# Swapping side chains on a methyltransferase minibinder

An asparagine near the end of a helix, flanked by an arginine and a tyrosine, marks this site on a class I SAM-dependent methyltransferase from Gammaproteobacteria. A 65-residue minibinder was modelled against it with two helices. All structures and binding effects here are predictions, and experiments might show otherwise.

Target: MTTPHQAVARIIDTTQPQTLLVCGVLAEEAGRHWQLHNKHSHLTTLTETSLKDAFPLPEIQDLALVTDVLEHLPRAQGEILLGQLRNYGTHQIAVVVKPDHGWSFTDFIALGFRRQAELESDGEPSTLYTYNIDTYNHKRAWNNPDNWANPEMWGKAWW

Starting binder: VDDDLSEEERRELELRFFRNVIRNYREIFRRFGIFGNLSDGEVIRIYEHRQEMIRKFPHRLFRNR

The two are predicted to dock like this:
Amino acid sequence: MTTPHQAVARIIDTTQPQTLLVCGVLAEEAGRHWQLHNKHSHLTTLTETSLKDAFPLPEIQDLALVTDVLEHLPRAQGEILLGQLRNYGTHQIAVVVKPDHGWSFTDFIALGFRRQAELESDGEPSTLYTYNIDTYNHKRAWNNPDNWANPEMWGKAWW
Amino acid sequence: VDDDLSEEERRELELRFFRNVIRNYREIFRRFGIFGNLSDGEVIRIYEHRQEMIRKFPHRLFRNR
Repeated sequence: MTTPHQAVARIIDTTQPQTLLVCGVLAEEAGRHWQLHNKHSHLTTLTETSLKDAFPLPEIQDLALVTDVLEHLPRAQGEILLGQLRNYGTHQIAVVVKPDHGWSFTDFIALGFRRQAELESDGEPSTLYTYNIDTYNHKRAWNNPDNWANPEMWGKAWW
Repeated sequence: VDDDLSEEERRELELRFFRNVIRNYREIFRRFGIFGNLSDGEVIRIYEHRQEMIRKFPHRLFRNR
């Protein structure tokens, strides 16, 4: 069974980010380790106190890591955090979340994420979800910009 | 890929996705005092255009402060 540390390290190694954003304890540790070995990389750290004012980000992130934070945020704030990362310039977002904190599989699907792996460390399970701008399918008929340009479709059918 | 979802479930989750997109843009608009009369459709067009620019020009849009 893959640990959260191994999963995060593998994602960083696969992505080779020049810009990396980290939020949460495991993410911060992984980001510092990456930057020590990749001195040209730019590391941005978000804390729970800085989340509200961080967006829009000053630069596009190749990778954002979110660990150990969704379990403590009000649900609405967690949904805003992930949506802001997606909307305002992150190519890939990786979230590690523990069970039993109110976040379900369908909640992540509704945010554009995919379940990538079940993880474990010292008997404690967690789940890895990712969003990737290159693999997200935005060409579905109902989310096609041409359909959203039609007021009859947007105001009456969707909200 | 999760094939366990019904077509109806997938459609509902996609609607939630775009509601989240719109909510996040309107949050930024509110914080910066942008009180436009943008429809949900106009917000989605901004979102799609921005995503396309990010795919094409990943670092150019956000280096100026």

That asparagine is target N87. Each design was built on and compared with the template, the best binder so far. Swaps always refer to the binder.

## I44->D and R50->E

What I44->D and R50->E did to predicted binding was weaken it greatly, leaving no reliable pose. In the binder's second helix, I44 had rested on target W154, while R50 hydrogen-bonded to the backbone of target N87. Carboxylates may suit these surroundings poorly, but neither swap was isolated.

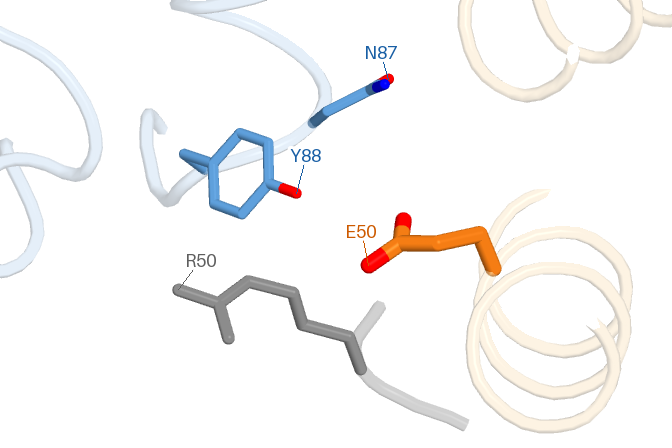
R50->E overlaid on the earlier pose near target N87 and Y88, with the old side chain gray, the new one orange and target residues blue. The close-ups each come from a single predicted structure, whose polar contacts are dashed; the text counts only contacts that most of the models share.

## R50->V and F62->W

When introduced, R50->V and F62->W had little effect on predicted binding, so the template stayed. Valine gave up the hydrogen bond to target N87. In the binder's tail, W62 kept the contact with target I60 and added E59 and Y88, perhaps offsetting that loss.

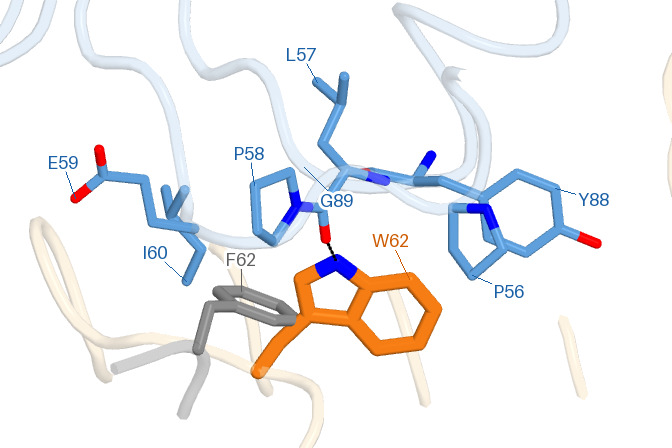
F62->W near target E59, I60 and Y88.

## D40->S, R55->I and R63->S

Once the binder took on D40->S, R55->I and R63->S, its predicted engagement was impaired. Position 40 had made little contact. I55 still lay against target I133 but could not hydrogen-bond to its backbone, and S63 lost a salt bridge to target E59. The pose also shifted, obscuring the cause.

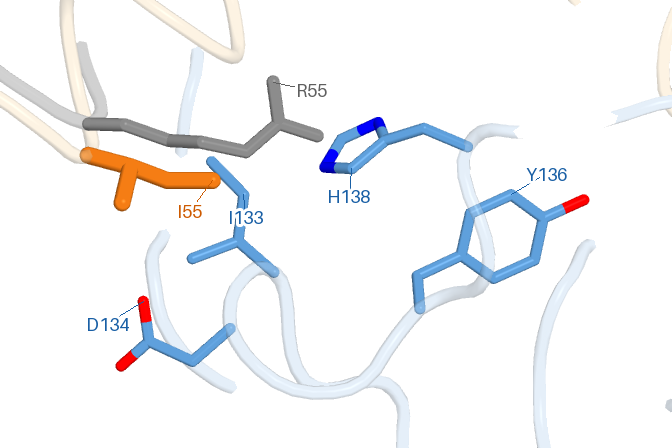
R55->I near target I133 and D134.

## D2->E and Q51->M

Carrying D2->E and Q51->M, the modelled complex appeared more stable, and this design became the template. Near the binder's N-terminus, E2 only grazed target F105 and I109. M51 traded a hydrogen bond to target Y131 for contact with N87 and G89, while keeping I133. A flexible, nonpolar side chain plausibly suits that patch, though the pose shifted too, bringing binder F35 and H49 against target M153 and W154.

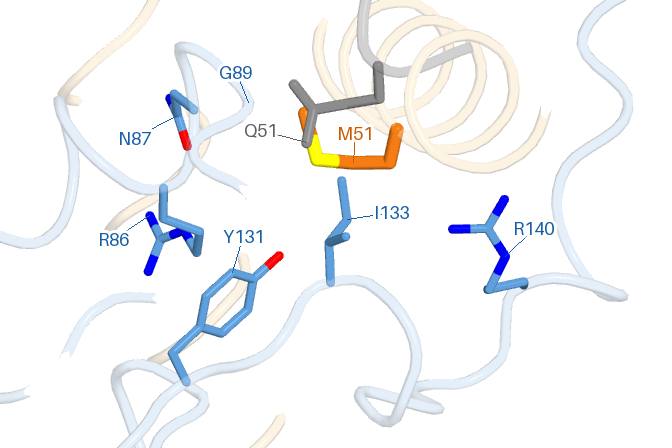
Q51->M among target N87, G89, Y131 and I133.

## I28->F, R45->E and M51->Q

I28->F, R45->E and M51->Q were predicted to weaken binding. In the first helix, F28 touched target Y88 instead of F55, Q84 and W158. E45 let go of target N143 and W148. Q51 regained its bond to target Y131 and added one to the R86 backbone, yet these did not rescue the design.

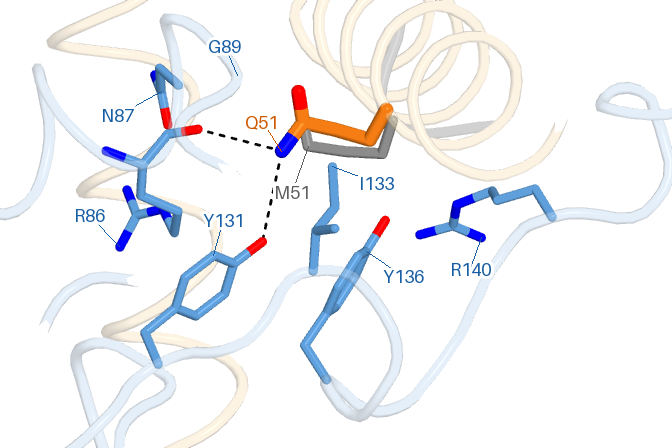
M51->Q near target R86, Y131 and I133.

## I46->R and N64->W

Introducing I46->R and N64->W left predicted binding about the same, and the template was kept. R46 lost isoleucine's contact with target W148, while W64 gave a previously idle tail position a contact with target Y88. Binder N20, N24 and Y25 each lost a hydrogen bond to the target backbone, so gains and losses may have cancelled.

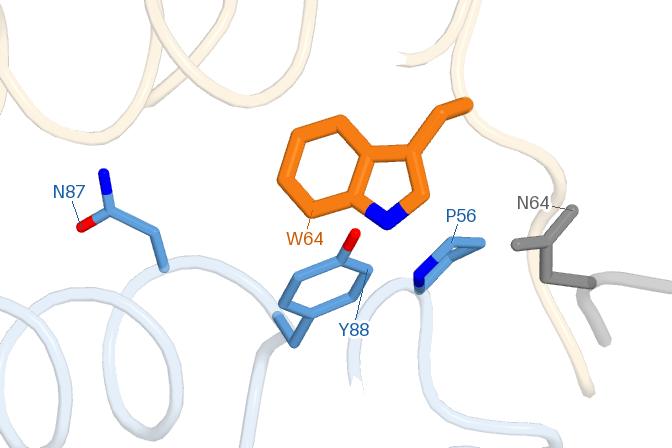
N64->W near target Y88, with the old binder overlaid on the new pose.

## V21->W and R50->F

With V21->W and R50->F, engagement was expected to suffer. W21 kept its backbone hydrogen bond to target N87 and reached W142. F50 found no lasting partner where arginine had bonded to the backbones of target N87, Y88 and W159. The binder shifted, possibly to accommodate the rings.

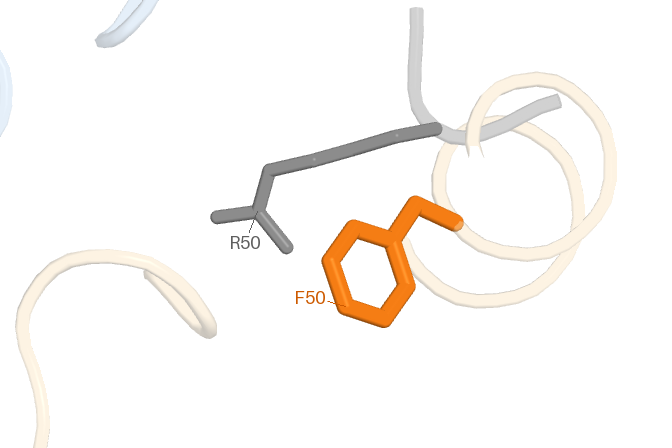
R50->F, with the old binder overlaid on the new pose and no target residue near enough to draw.

## I44->T, M51->D and L61->V

Carrying I44->T, M51->D and L61->V, the complex appeared far less stable in the model and had no dependable pose. Binder I44 and L61 had lacked steady contacts, which casts suspicion on D51. A short, charged side chain would probably be costly against target G89 and I133.

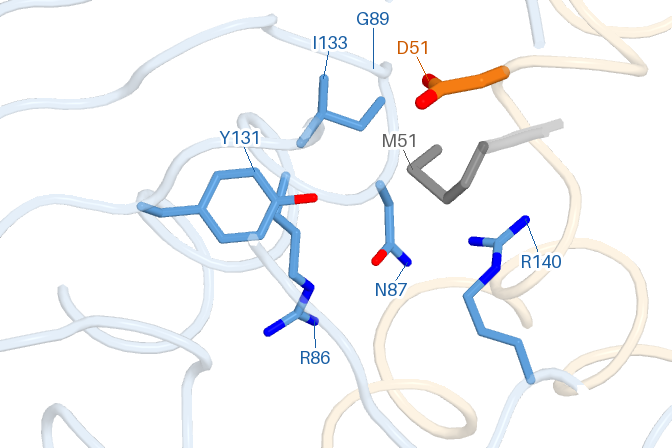
M51->D overlaid on the earlier pose near target N87, G89 and I133.

## Y25->H and I54->E

What Y25->H and I54->E did to computed binding was weaken it sharply. H25 hydrogen-bonded to target Y88 in place of the N87 backbone. E54 gained a bond to target H91 but put a charge between I60 and I133, where isoleucine had supplied a nonpolar surface. Shielding that charge from water may have cost more than the bond returned.

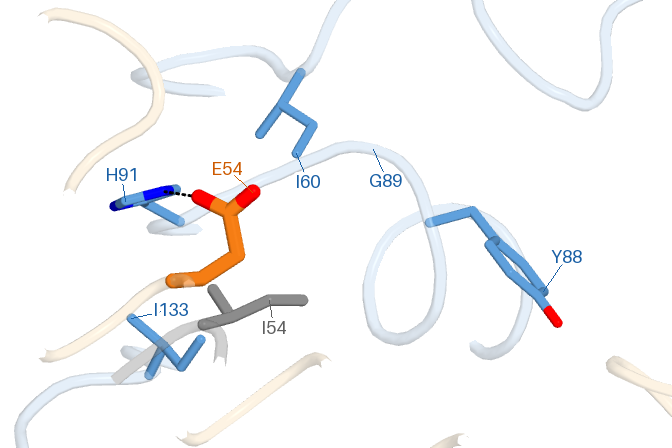
I54->E among target I60, H91 and I133.

## N20->D, N24->L and R55->N

When introduced, N20->D, N24->L and R55->N impaired predicted binding. D20 formed a salt bridge with target R86 but lost the bond to the E79 backbone, and N55 stayed on target I133. L24 still lay against target G83 and Q84 without asparagine's hydrogen bonds to Q84. Leucine resembles asparagine in shape but lacks its amide, a plausible source of the loss.

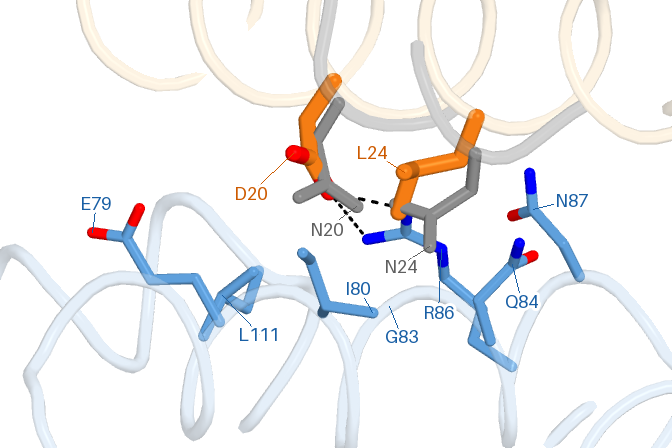
N24->L and N20->D near target E79, G83, Q84 and R86.

## N24->T and H49->G

Once the binder took on N24->T and H49->G, its modelled engagement was weaker. T24 bonded to target N87 but abandoned Q84, suggesting that polarity alone is not enough there. G49 gave up contacts with target P145, W148 and W154, and glycine also tends to destabilize helices.

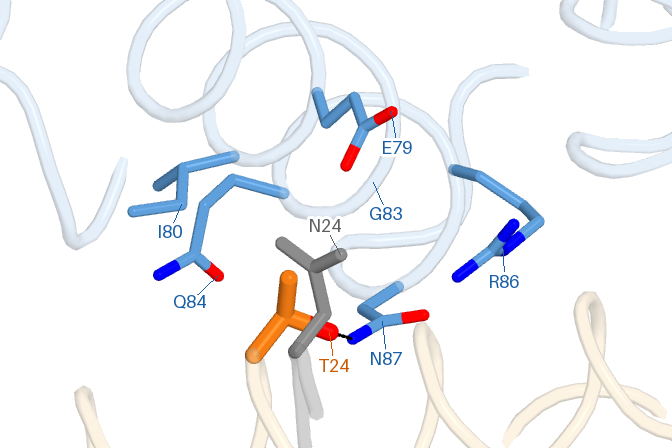
N24->T near target G83, Q84 and N87.

## F35->M and N64->W

With F35->M and N64->W, the predicted complex appeared less stable. M35, in the loop between the binder's helices, lost the contact with target M153, and W64 only brushed target L57 and Y88. The pose shifted. Since W64 had been tolerated earlier, losing the phenylalanine seems the likelier cause.

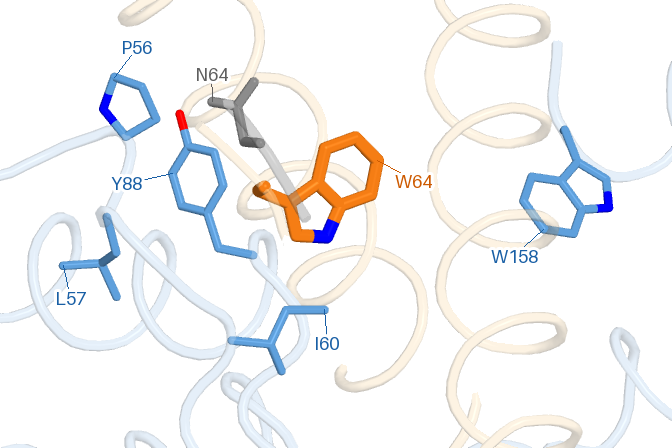
N64->W near target L57 and Y88.

## V1->D, Y25->D and E42->Q

V1->D, Y25->D and E42->Q were predicted to strengthen binding, and this design became the template. D1 and Q42 made only glancing contacts. D25 gave up tyrosine's contact with target W158 but hydrogen-bonded to both N87 and Y88. A compact acceptor may suit those donor side chains, although no swap can claim the gain alone.

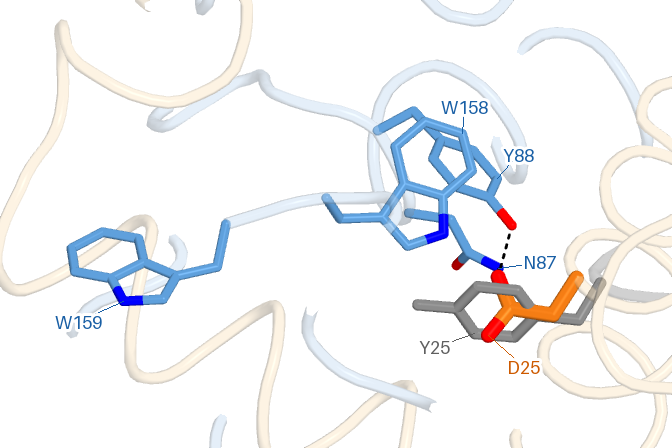
Y25->D near target N87, Y88 and W158.

## R50->Y, I54->G and F57->Y

Introducing R50->Y, I54->G and F57->Y severely impaired predicted binding, and no trustworthy pose emerged. Binder F57 had been marginal, whereas R50 had bonded to the target N87 backbone and I54 had lain against target I60, H91 and I133. Glycine offers nothing to fill that space, which may explain part of the loss.

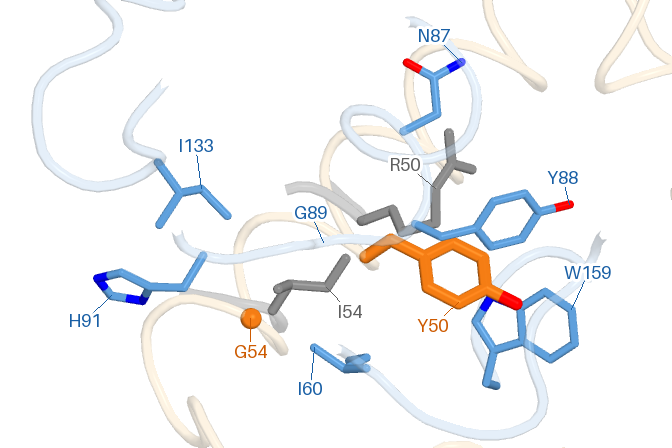
R50->Y and I54->G near target I60, N87, H91 and I133.

## N20->S and H49->R

With N20->S and H49->R, engagement was expected to be enhanced, making this design the template. S20 kept the hydrogen bond to target R86 with a smaller side chain, while R49 only skimmed target W154. Binder M51 regained a contact with target G89. These modest changes do not clearly explain the gain.

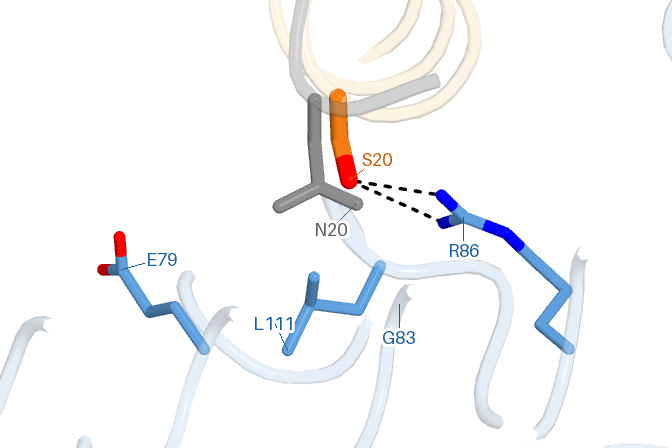
N20->S near target R86 and L111.

## N24->K, I28->V and R50->M

Carrying N24->K, I28->V and R50->M, the modelled complex appeared much less stable and could not be placed reliably. Binder N24 had hydrogen-bonded to target Q84, I28 had rested on target N87 and Y88, and R50 had bonded to the target N87 backbone. Disturbing these neighbouring supports together was probably too much.

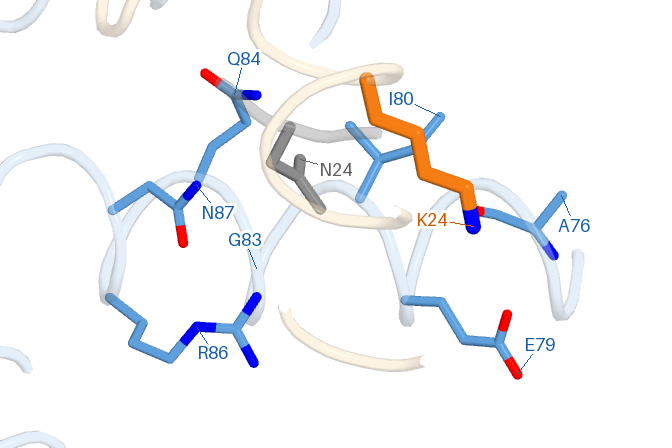
N24->K overlaid on the earlier pose near target G83, Q84 and N87.

## R31->K, E48->L and L61->Q

What R31->K, E48->L and L61->Q did to predicted binding was leave it roughly as it was, so the template stayed. K31 preserved the hydrogen bond to the backbone of target F55. Position 48 remained peripheral, and position 61 still had no steady partner.

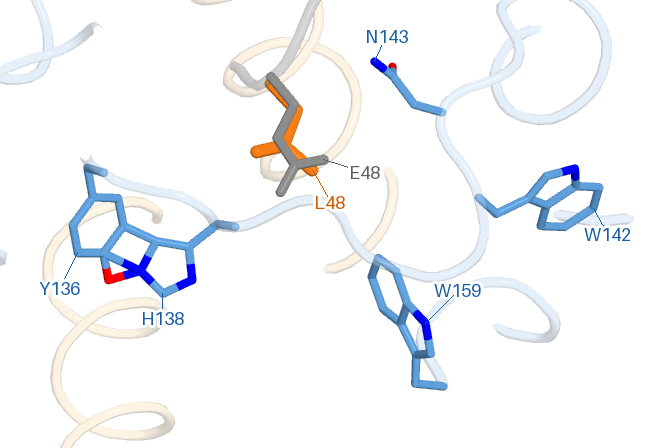
E48->L near target H138, W142 and N143.

## The resulting binder

The best design carried V1->D, D2->E, N20->S, Y25->D, E42->Q, H49->R and Q51->M. It was predicted to bind far better than the starting binder, with a confidently modelled interface.

Final binder: DEDDLSEEERRELELRFFRSVIRNDREIFRRFGIFGNLSDGQVIRIYERRMEMIRKFPHRLFRNR

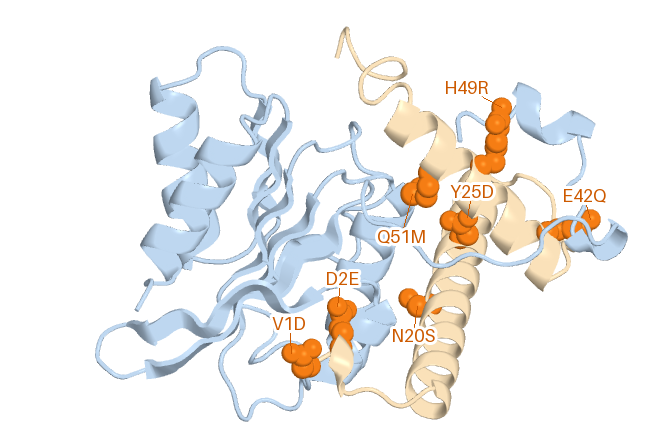
The final complex, with the target pale blue, the binder pale orange and side chains that differ from the start as orange spheres.

## What this target wants

The predictions favor compact polar side chains along the target helix: binder S20 at R86, N24 at Q84, and D25 at N87. Every design that replaced N24 fared worse. They also favor nonpolar binder M51 and I54 on the patch formed by target I60, G89 and I133, with binder I28 against target Y88. Binder F17, against target A110 to G112, and R16, paired with target D107, extended the interface but were never varied.

Binder R50 is worth keeping for its bond to the target N87 backbone, although valine was tolerated alongside W62. The predictions discourage acids at binder positions 51 and 54, glycine in the second helix, and aromatic rings at position 50. Because swaps always came in groups, each of these preferences remains an inference.